# Fitting a nanobody to an Hpt domain-containing protein

How can a binder cover a greasy surface with charged residues right beside it? This site on an Hpt domain-containing protein from Opitutaceae poses that problem: its helices present leucine, isoleucine and phenylalanine next to a glutamate and an acidic loop.

Target sequence: MPDSIPIIDSSAVENLRALGDNDGGAFLREILGIYFADMPARLRELRERLAEGDQSGFTRAAHTIKGSSANVGAARVRAMAEEIEVRSRTSPIKELAGEVERLADLFDEARRELSGEMGEGKS

Starting nanobody (VHH): QVQLQESGGGLVQPGGSLRLSCAASGLISRIFSMSWYRQAPGKERELVATTRIKDGTTQYADSVKGRFTISRDNAKNTVSLQMNSLKPEDTAVYYCNLKFLKDGIAKQYWGQGTQVTVSS

Modelled complex:
């Protein structure tokens, strides 16, 4: 993972703020809340597809994580999910177990940083 | 394949009233808001009114506060805009807008627009 990738893509966050049309951050908070609530299940699915050897299911799960992470500006999560997705098309997915666990760590990092964007000073 | 159909536009005299309606059909996921925007000739599209589906919170442009009321009927997936005390400057094409979540991605859809003309 390149050190130059920011933890948060601020343009994606500002895009979500703009969609809220001066709602005091309510739309952004709802979208981030859904992302935080959904990601543990998506990571579990990725791990389950890996354990089952289900390559097409694994690739699809990585693709979903990539898209939702891009939407909320979790830039490092997006980049790792993209690497996992791309490599899963050409390599046995068992080789990606380390990257799946790193993806989980990057999500924890992104959650901490994005939670700062939801603070009361932003409402 | 969400589709939005506006209705209720037309020609009305200053001081008159109109009620716009917008029906949402197709595959409906997690809807966040339904809104009305308007665009007069030569001007930027502007937000007129919005309602949040989760809690019913509404917001209005300053130029329409006290004159316009947004409401929704969740059973019919319909949002309405009651427009009272209409003025010539309210003349515009009014667009329905739906914001929703599909597969974790925030998206929006626009209706085709309905013309409102306020003229003597």
């Amino acid at each position: 993972m390149p050190d130059s990738i920011p933890i948060i893509d601020s343009s994606a966050v500002e895009n979500l703020r703009a969609l809220g049309d001066n709602d005091g951050g309510a739309f952004l908070r709802e979208i981030l809340g859904i992302y935080f609530a959904d990601m543990p299940a998506r990571l579990r699915e990725l791990r389950e597809r890996l354990a089952e050897g289900d390559q097409s299911g694994f690739t699809r799960a990585a693709h979903t994580i990539k898209g939702s992470s891009a939407n909320v500006g979790a830039a490092r999560v997006r980049a790792m999910a993209e690497e996992i997705e791309v490599r899963s098309r050409t390599s046995p997915i068992k080789e990606l177990a380390g990257e799946v666990e790193r993806l989980a760590d990057l999500f924890d990092e992104a959650r901490r940083e994005l939670s700062g964007e939801m603070g009361e000073g932003k409402s | 394949q969400v589709q939005l159909q506006e209705s209720g536009g037309g020609l009305v005299q200053p001081g008159g009233s109109l009620r716009l309606s917008c029906a949402a059909s197709g595959l409906i996921s997690r809807i966040f808001s339904m809104s009305w925007y308007r665009q007069a000739p030569g001007k930027e599209r502007e937000l007129v009114a919005t309602t949040r589906i989760k809690d019913g919170t509404t917001q209005y442009a300053d130029s329409v506060k006290g004159r316009f009321t947004i409401s929704r009927d969740n059973a019919k997936n319909t949002v309405s805009l009651q427009m009272n005390s209409l003025k010539p400057e309210d003349t515009a094409v009014y667009y329905c807008n739906l914001k929703f979540l599909k597969d974790g991605i925030a998206k929006q859809y626009w209706g085709q627009g309905t013309q409102v003309t306020v003229s003597s």

Every structure here is computed, and every verdict on binding comes from a prediction about the interface, not a measurement. Numbering runs sequentially along each chain, without an antibody scheme. Each step alters the parent sequence, the best design so far, and residues belong to the nanobody unless marked as the target's.

## 1. What does D103E + G104W do?

Predicted binding stays about the same, so the parent sequence is kept. In CDR3, W104 retains glycine's backbone hydrogen bond to target N71 and adds packing against target I34, Y35, D38 and S68, while E103 grazes target N71. However, R52 loses its salt bridge to target E30, which may offset the new packing.

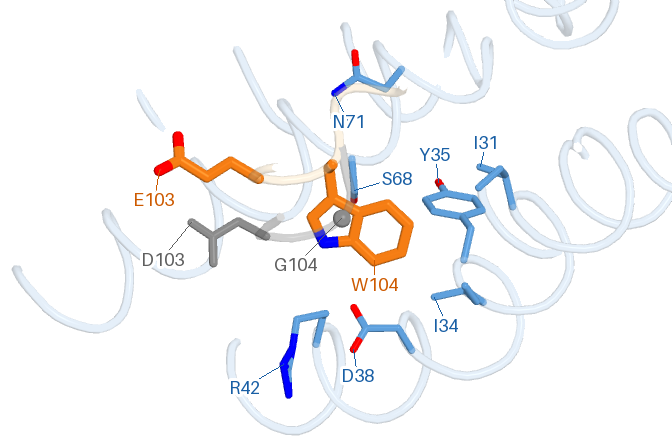
D103E + G104W is shown near target I34, Y35, D38 and N71, with old side chains gray, new ones orange and target residues blue. Each close-up shows one of several predicted models, with close polar atoms joined by dashes; the text goes by what most predictions agree on, which may be fewer bonds.

## 2. How does A106V + K107Y fare?

This variant is predicted to bind more tightly and becomes the parent sequence. Like alanine, V106 in CDR3 rests on target F27 and I31, but it packs against target N71 where there was a backbone hydrogen bond. Position 107 makes no lasting contact either way. Valine plausibly fills the hydrophobic patch better, though neither change is tested alone.

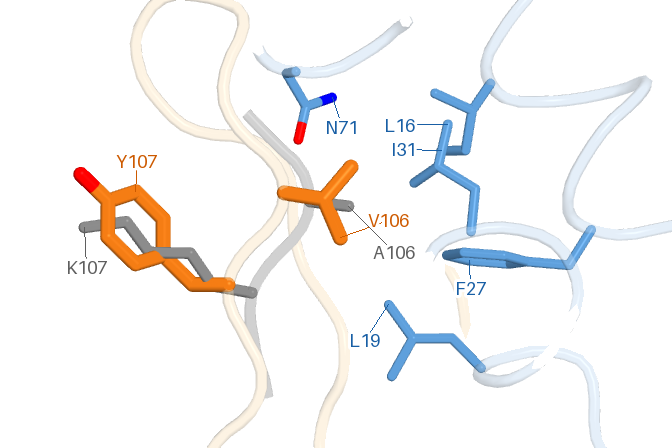
A106V + K107Y appears with target L16, L19, F27, I31 and N71.

## 3. What follows from R30K + I105L?

The modelled interaction gets weaker, and both changes are dropped. In the parent sequence, R30 in CDR1 forms a salt bridge with target D38, and I105 in CDR3 lies against target G67. The variant cannot be placed reliably, but since charge and hydrophobicity are preserved, side-chain shape may matter.

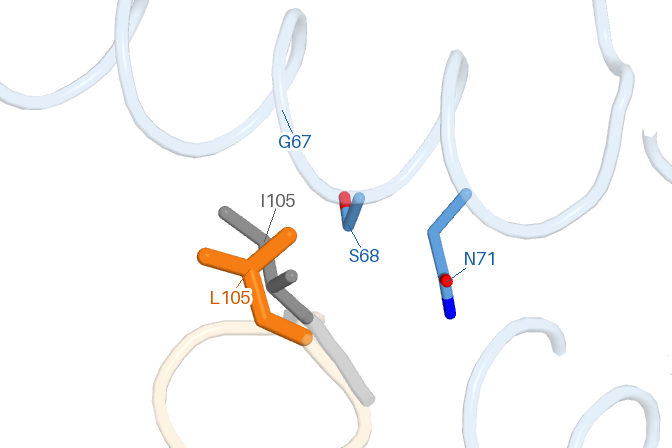
I105L is drawn beside target G67, S68 and N71.

## 4. What happens with K99N + L101K?

It scores far below the parent sequence and is set aside. In CDR3, K99 lies against target L19 and F27, and L101 brushes target I34. No dependable structure emerges for the variant. Asparagine lacks lysine's long hydrocarbon stem, and K101 brings charge toward a nonpolar residue, so either could be costly.

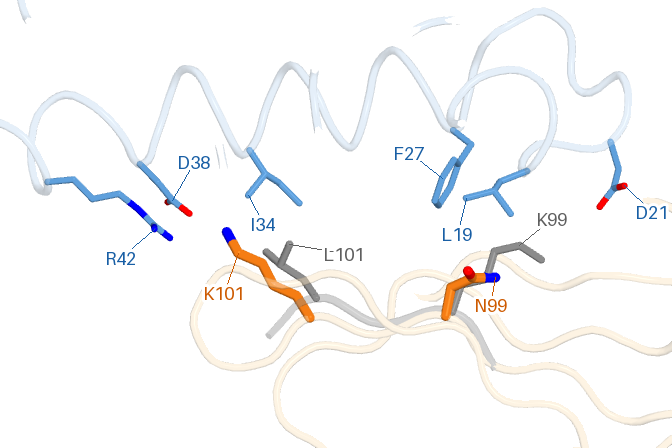
K99N + L101K is laid onto the earlier design's pose, near target L19, D21, F27 and I34.

## 5. How does F32G + V106H compare?

The two designs score about level, and the parent sequence stays. F32 in CDR1 covers target F27, E30, I31 and I34, whereas glycine only skims that E30. The nanobody shifts, and H106 meets target A12, N15, L16 and L19 while hydrogen bonding to the backbone of target N71.

Framework Y37 trades its hydrogen bond to target D21 for one to the backbone of target G20. K54 gains a salt bridge to target D38, while L47 and I105 lose packing. Gains and losses appear to cancel.

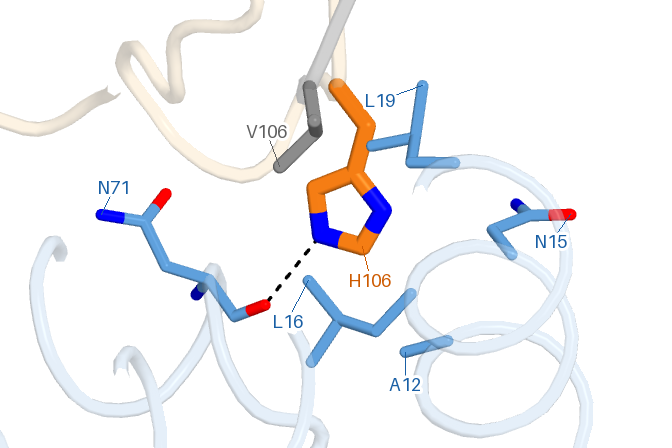
V106H is shown near target A12, N15, L16, L19 and N71, with the old binder laid onto the new pose.

## 6. What comes of D103T + Q108Y?

The pair is predicted to impair binding and is not kept. Both CDR3 residues make only glancing contacts beforehand, D103 with target R42 and T64, and Q108 with target L19. With the variant's placement uncertain, these contacts do little to explain the loss.

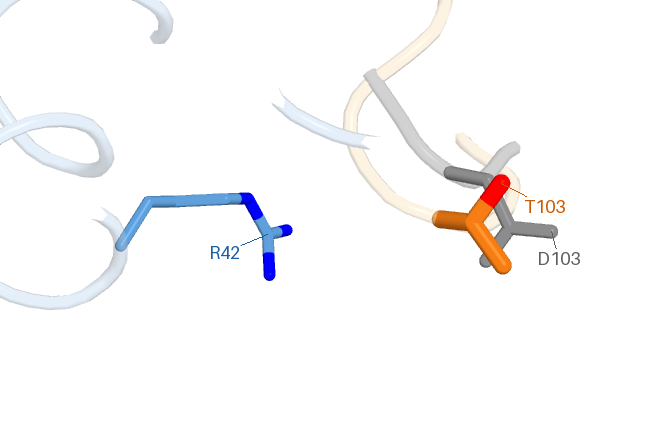
D103T appears beside target R42.

## 7. What is the effect of F32W + Q59I?

Binding is expected to weaken, so the parent sequence stands. Q59 in CDR2 hydrogen bonds to the backbone of target D21 and rests against target D23. Isoleucine's side chain cannot form that bond, and tryptophan may crowd the surface around target F27. Without a trustworthy pose, both explanations remain tentative.

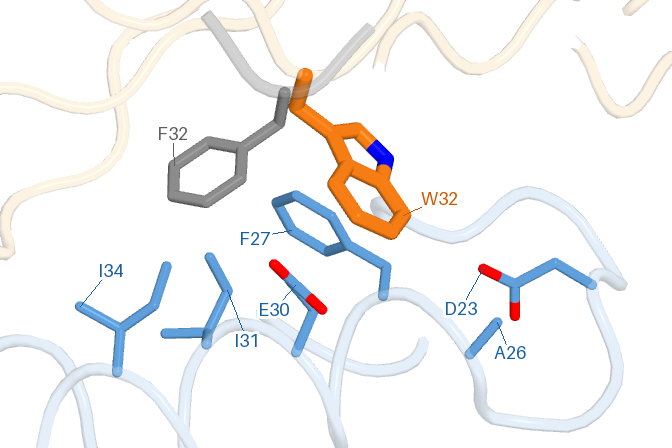
F32W is drawn with target F27, E30, I31 and I34.

## 8. Where does R52E + Q59L land?

It scores far below the parent sequence and is discarded. These CDR2 changes remove the side chains that form a salt bridge with target E30 and a hydrogen bond with the backbone of target D21. The new arrangement is unresolved, but glutamate at 52 would probably be repelled by this acidic region.

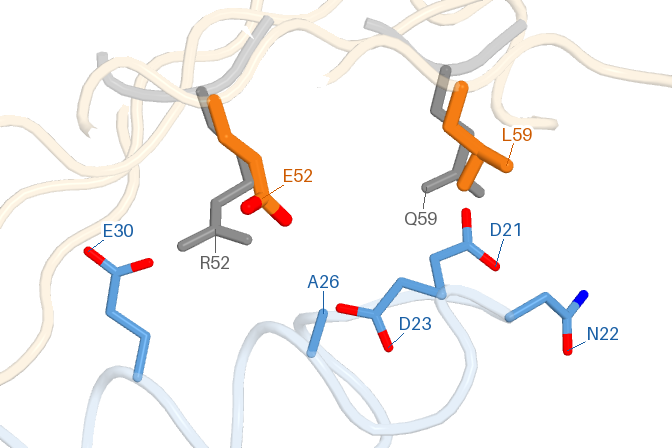
R52E + Q59L is shown with target D21, D23, A26 and E30.

## 9. What does F32L + V106A do?

This variant is predicted to bind more weakly and is left behind. Of phenylalanine's partners, L32 keeps only target F27. A106 regains the backbone hydrogen bond to target N71, I105 settles against that residue and Q108 against target L19, but framework L47 leaves target D21. Shrinking both side chains together may cover the hydrophobic patch too thinly.

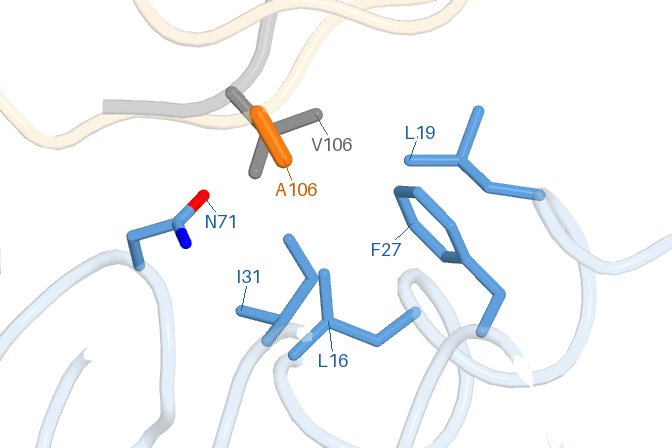
V106A appears among target L19, F27, I31 and N71.

## 10. How does R30Q + D103I fare?

The modelled interaction gets much weaker, and neither change is retained. Glutamine lacks the charge that pairs R30 with target D38, while isoleucine removes an acid near target R42. Lost electrostatic attraction is a possible cause, with no reliable structure to confirm it.

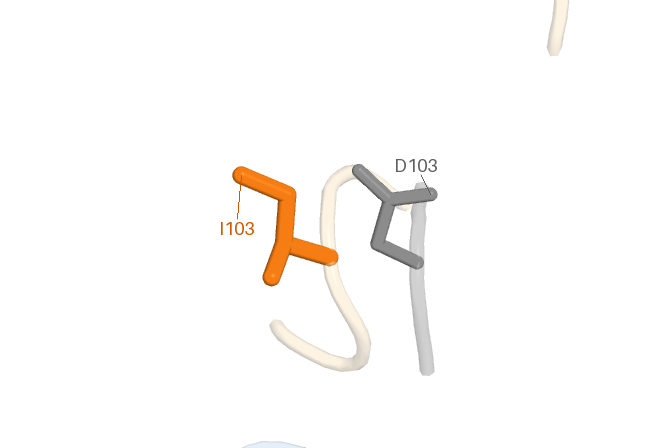
D103I is shown with no target residue near enough to draw.

## 11. What happens with R52H + I105N?

Predicted binding falls sharply, leaving the parent sequence in place. Histidine, shorter and mostly neutral, is probably a poor substitute in the salt bridge to target E30. Asparagine puts a polar group where I105 rests on target G67. The variant's own contacts cannot be assigned.

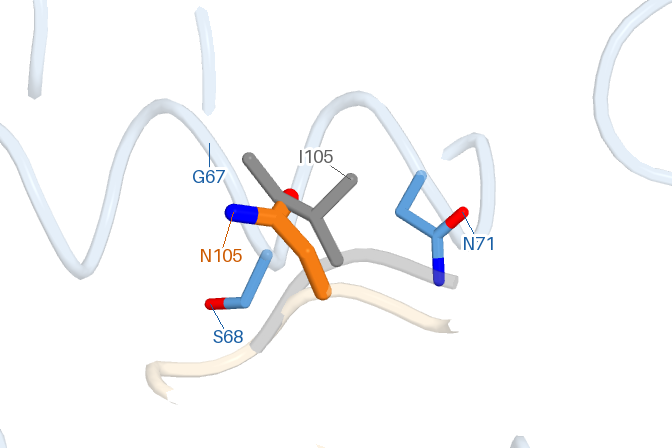
I105N is drawn next to target G67, S68 and N71.

## 12. What follows from K99S + D103I?

These changes are predicted to impair binding greatly and are dropped. No convincing pose results, but serine is likely too short to replace K99 against target L19 and F27, echoing step 4. D103I also features in step 10, so either change could be responsible.

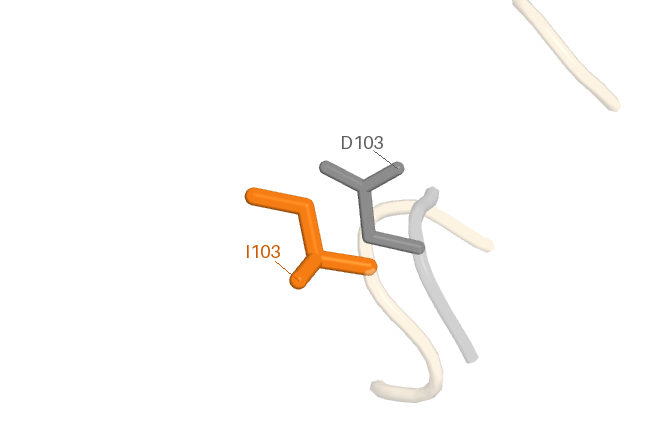
D103I is laid onto the earlier design's pose, with no target residue close enough to show.

## 13. How does R30S + D103R compare?

The parent sequence scores far above this variant and is kept. Serine cannot reproduce the salt bridge from R30 to target D38, and R103 might be repelled by target R42, which D103 lightly touches. The variant's position is too uncertain to check this.

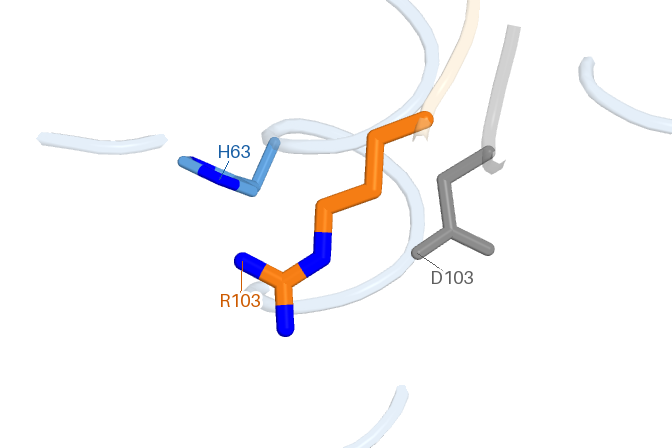
D103R appears with target H63.

## 14. What comes of K54A + V106A?

The variant is expected to bind much more weakly and is not carried forward. K54 in CDR2 only grazes target E30, yet its charge may suit the acidic surroundings. Alanine at 106 offers target F27 and I31 less bulk than valine. No firm pose is available to separate these possibilities.

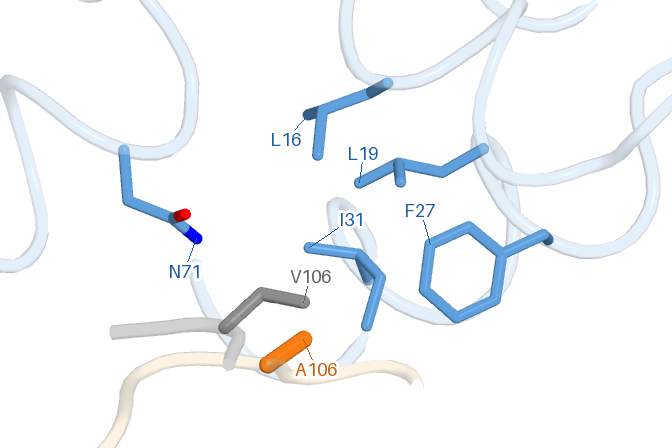
V106A is shown near target L16, L19, F27, I31 and N71.

## 15. What is the effect of L101I + I105L?

It scores far below the parent sequence, which remains. Both changes only rearrange side-chain branching, where L101 brushes target I34 and I105 meets target G67. Such modest contacts hardly explain so large a loss, and the variant has no reliable placement. CDR3 shape may be sensitive here.

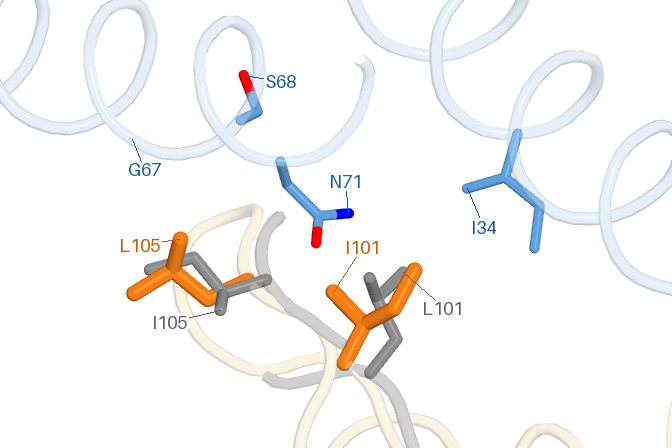
L101I + I105L is drawn with target I34, G67, S68 and N71.

## 16. Where does F32L + I53V land?

It is predicted to bind far more tightly and becomes the parent sequence. L32 sits on target F27 and I31, giving up phenylalanine's contacts with target E30 and I34. Position 53 in CDR2 has no persistent target contact before or after, but neighbouring K54 now packs against target E30.

F32L also appears in the lower-scoring variant of step 9, so context matters. Leucine may need V106 alongside it, or V53 may help CDR2 settle.

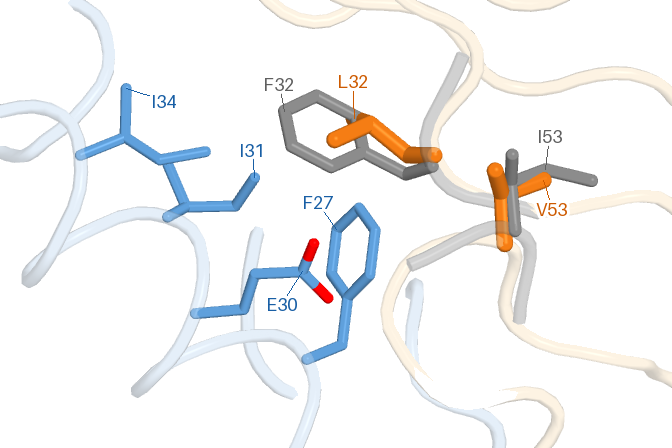
F32L + I53V appears with target F27, E30, I31 and I34.

## The resulting design

The best design comes from step 16. It carries F32L + I53V + A106V + K107Y, scores far above the start and has a confidently modelled interface.

Final sequence: QVQLQESGGGLVQPGGSLRLSCAASGLISRILSMSWYRQAPGKERELVATTRVKDGTTQYADSVKGRFTISRDNAKNTVSLQMNSLKPEDTAVYYCNLKFLKDGIVYQYWGQGTQVTVSS

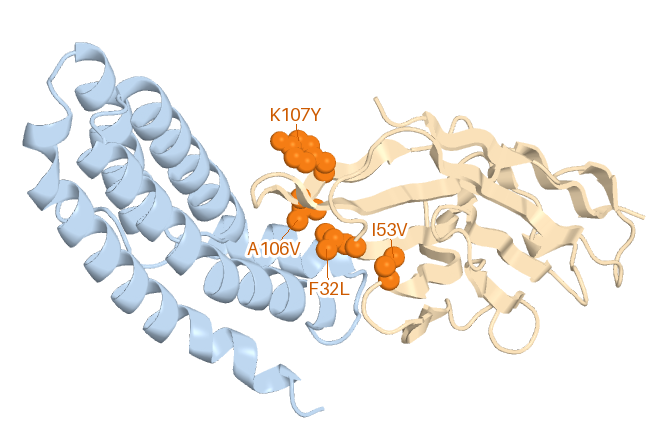
The whole final complex shows the target in pale blue and the binder in pale orange, with side chains that differ from the start as orange spheres.

## What this target wants from a binder

The predictions favor medium-sized aliphatic side chains over target F27 and I31, supplied by L32 and V106 in a design that also has V53 and Y107. Around them, the long K99 side chain covers target L19 and F27, R30 and L101 meet target I34, and I105 rests on target G67. Backbone hydrogen bonds from G104 and V106 hold target N71.

Along the acidic edge, the predictions favor positive charge and hydrogen bond donors: R52 and K54 at target E30, and Y37 and Q59 at target D21, where L47 adds packing.

Because changes come in pairs, warnings about single positions are inferences. The predictions disfavor variants that shorten K99, remove the positive charge at 52 or 54, make 59 hydrophobic or return 106 to alanine. The same holds for those that remove the acid at 103 or replace R30, L101 or I105, even with close chemical relatives.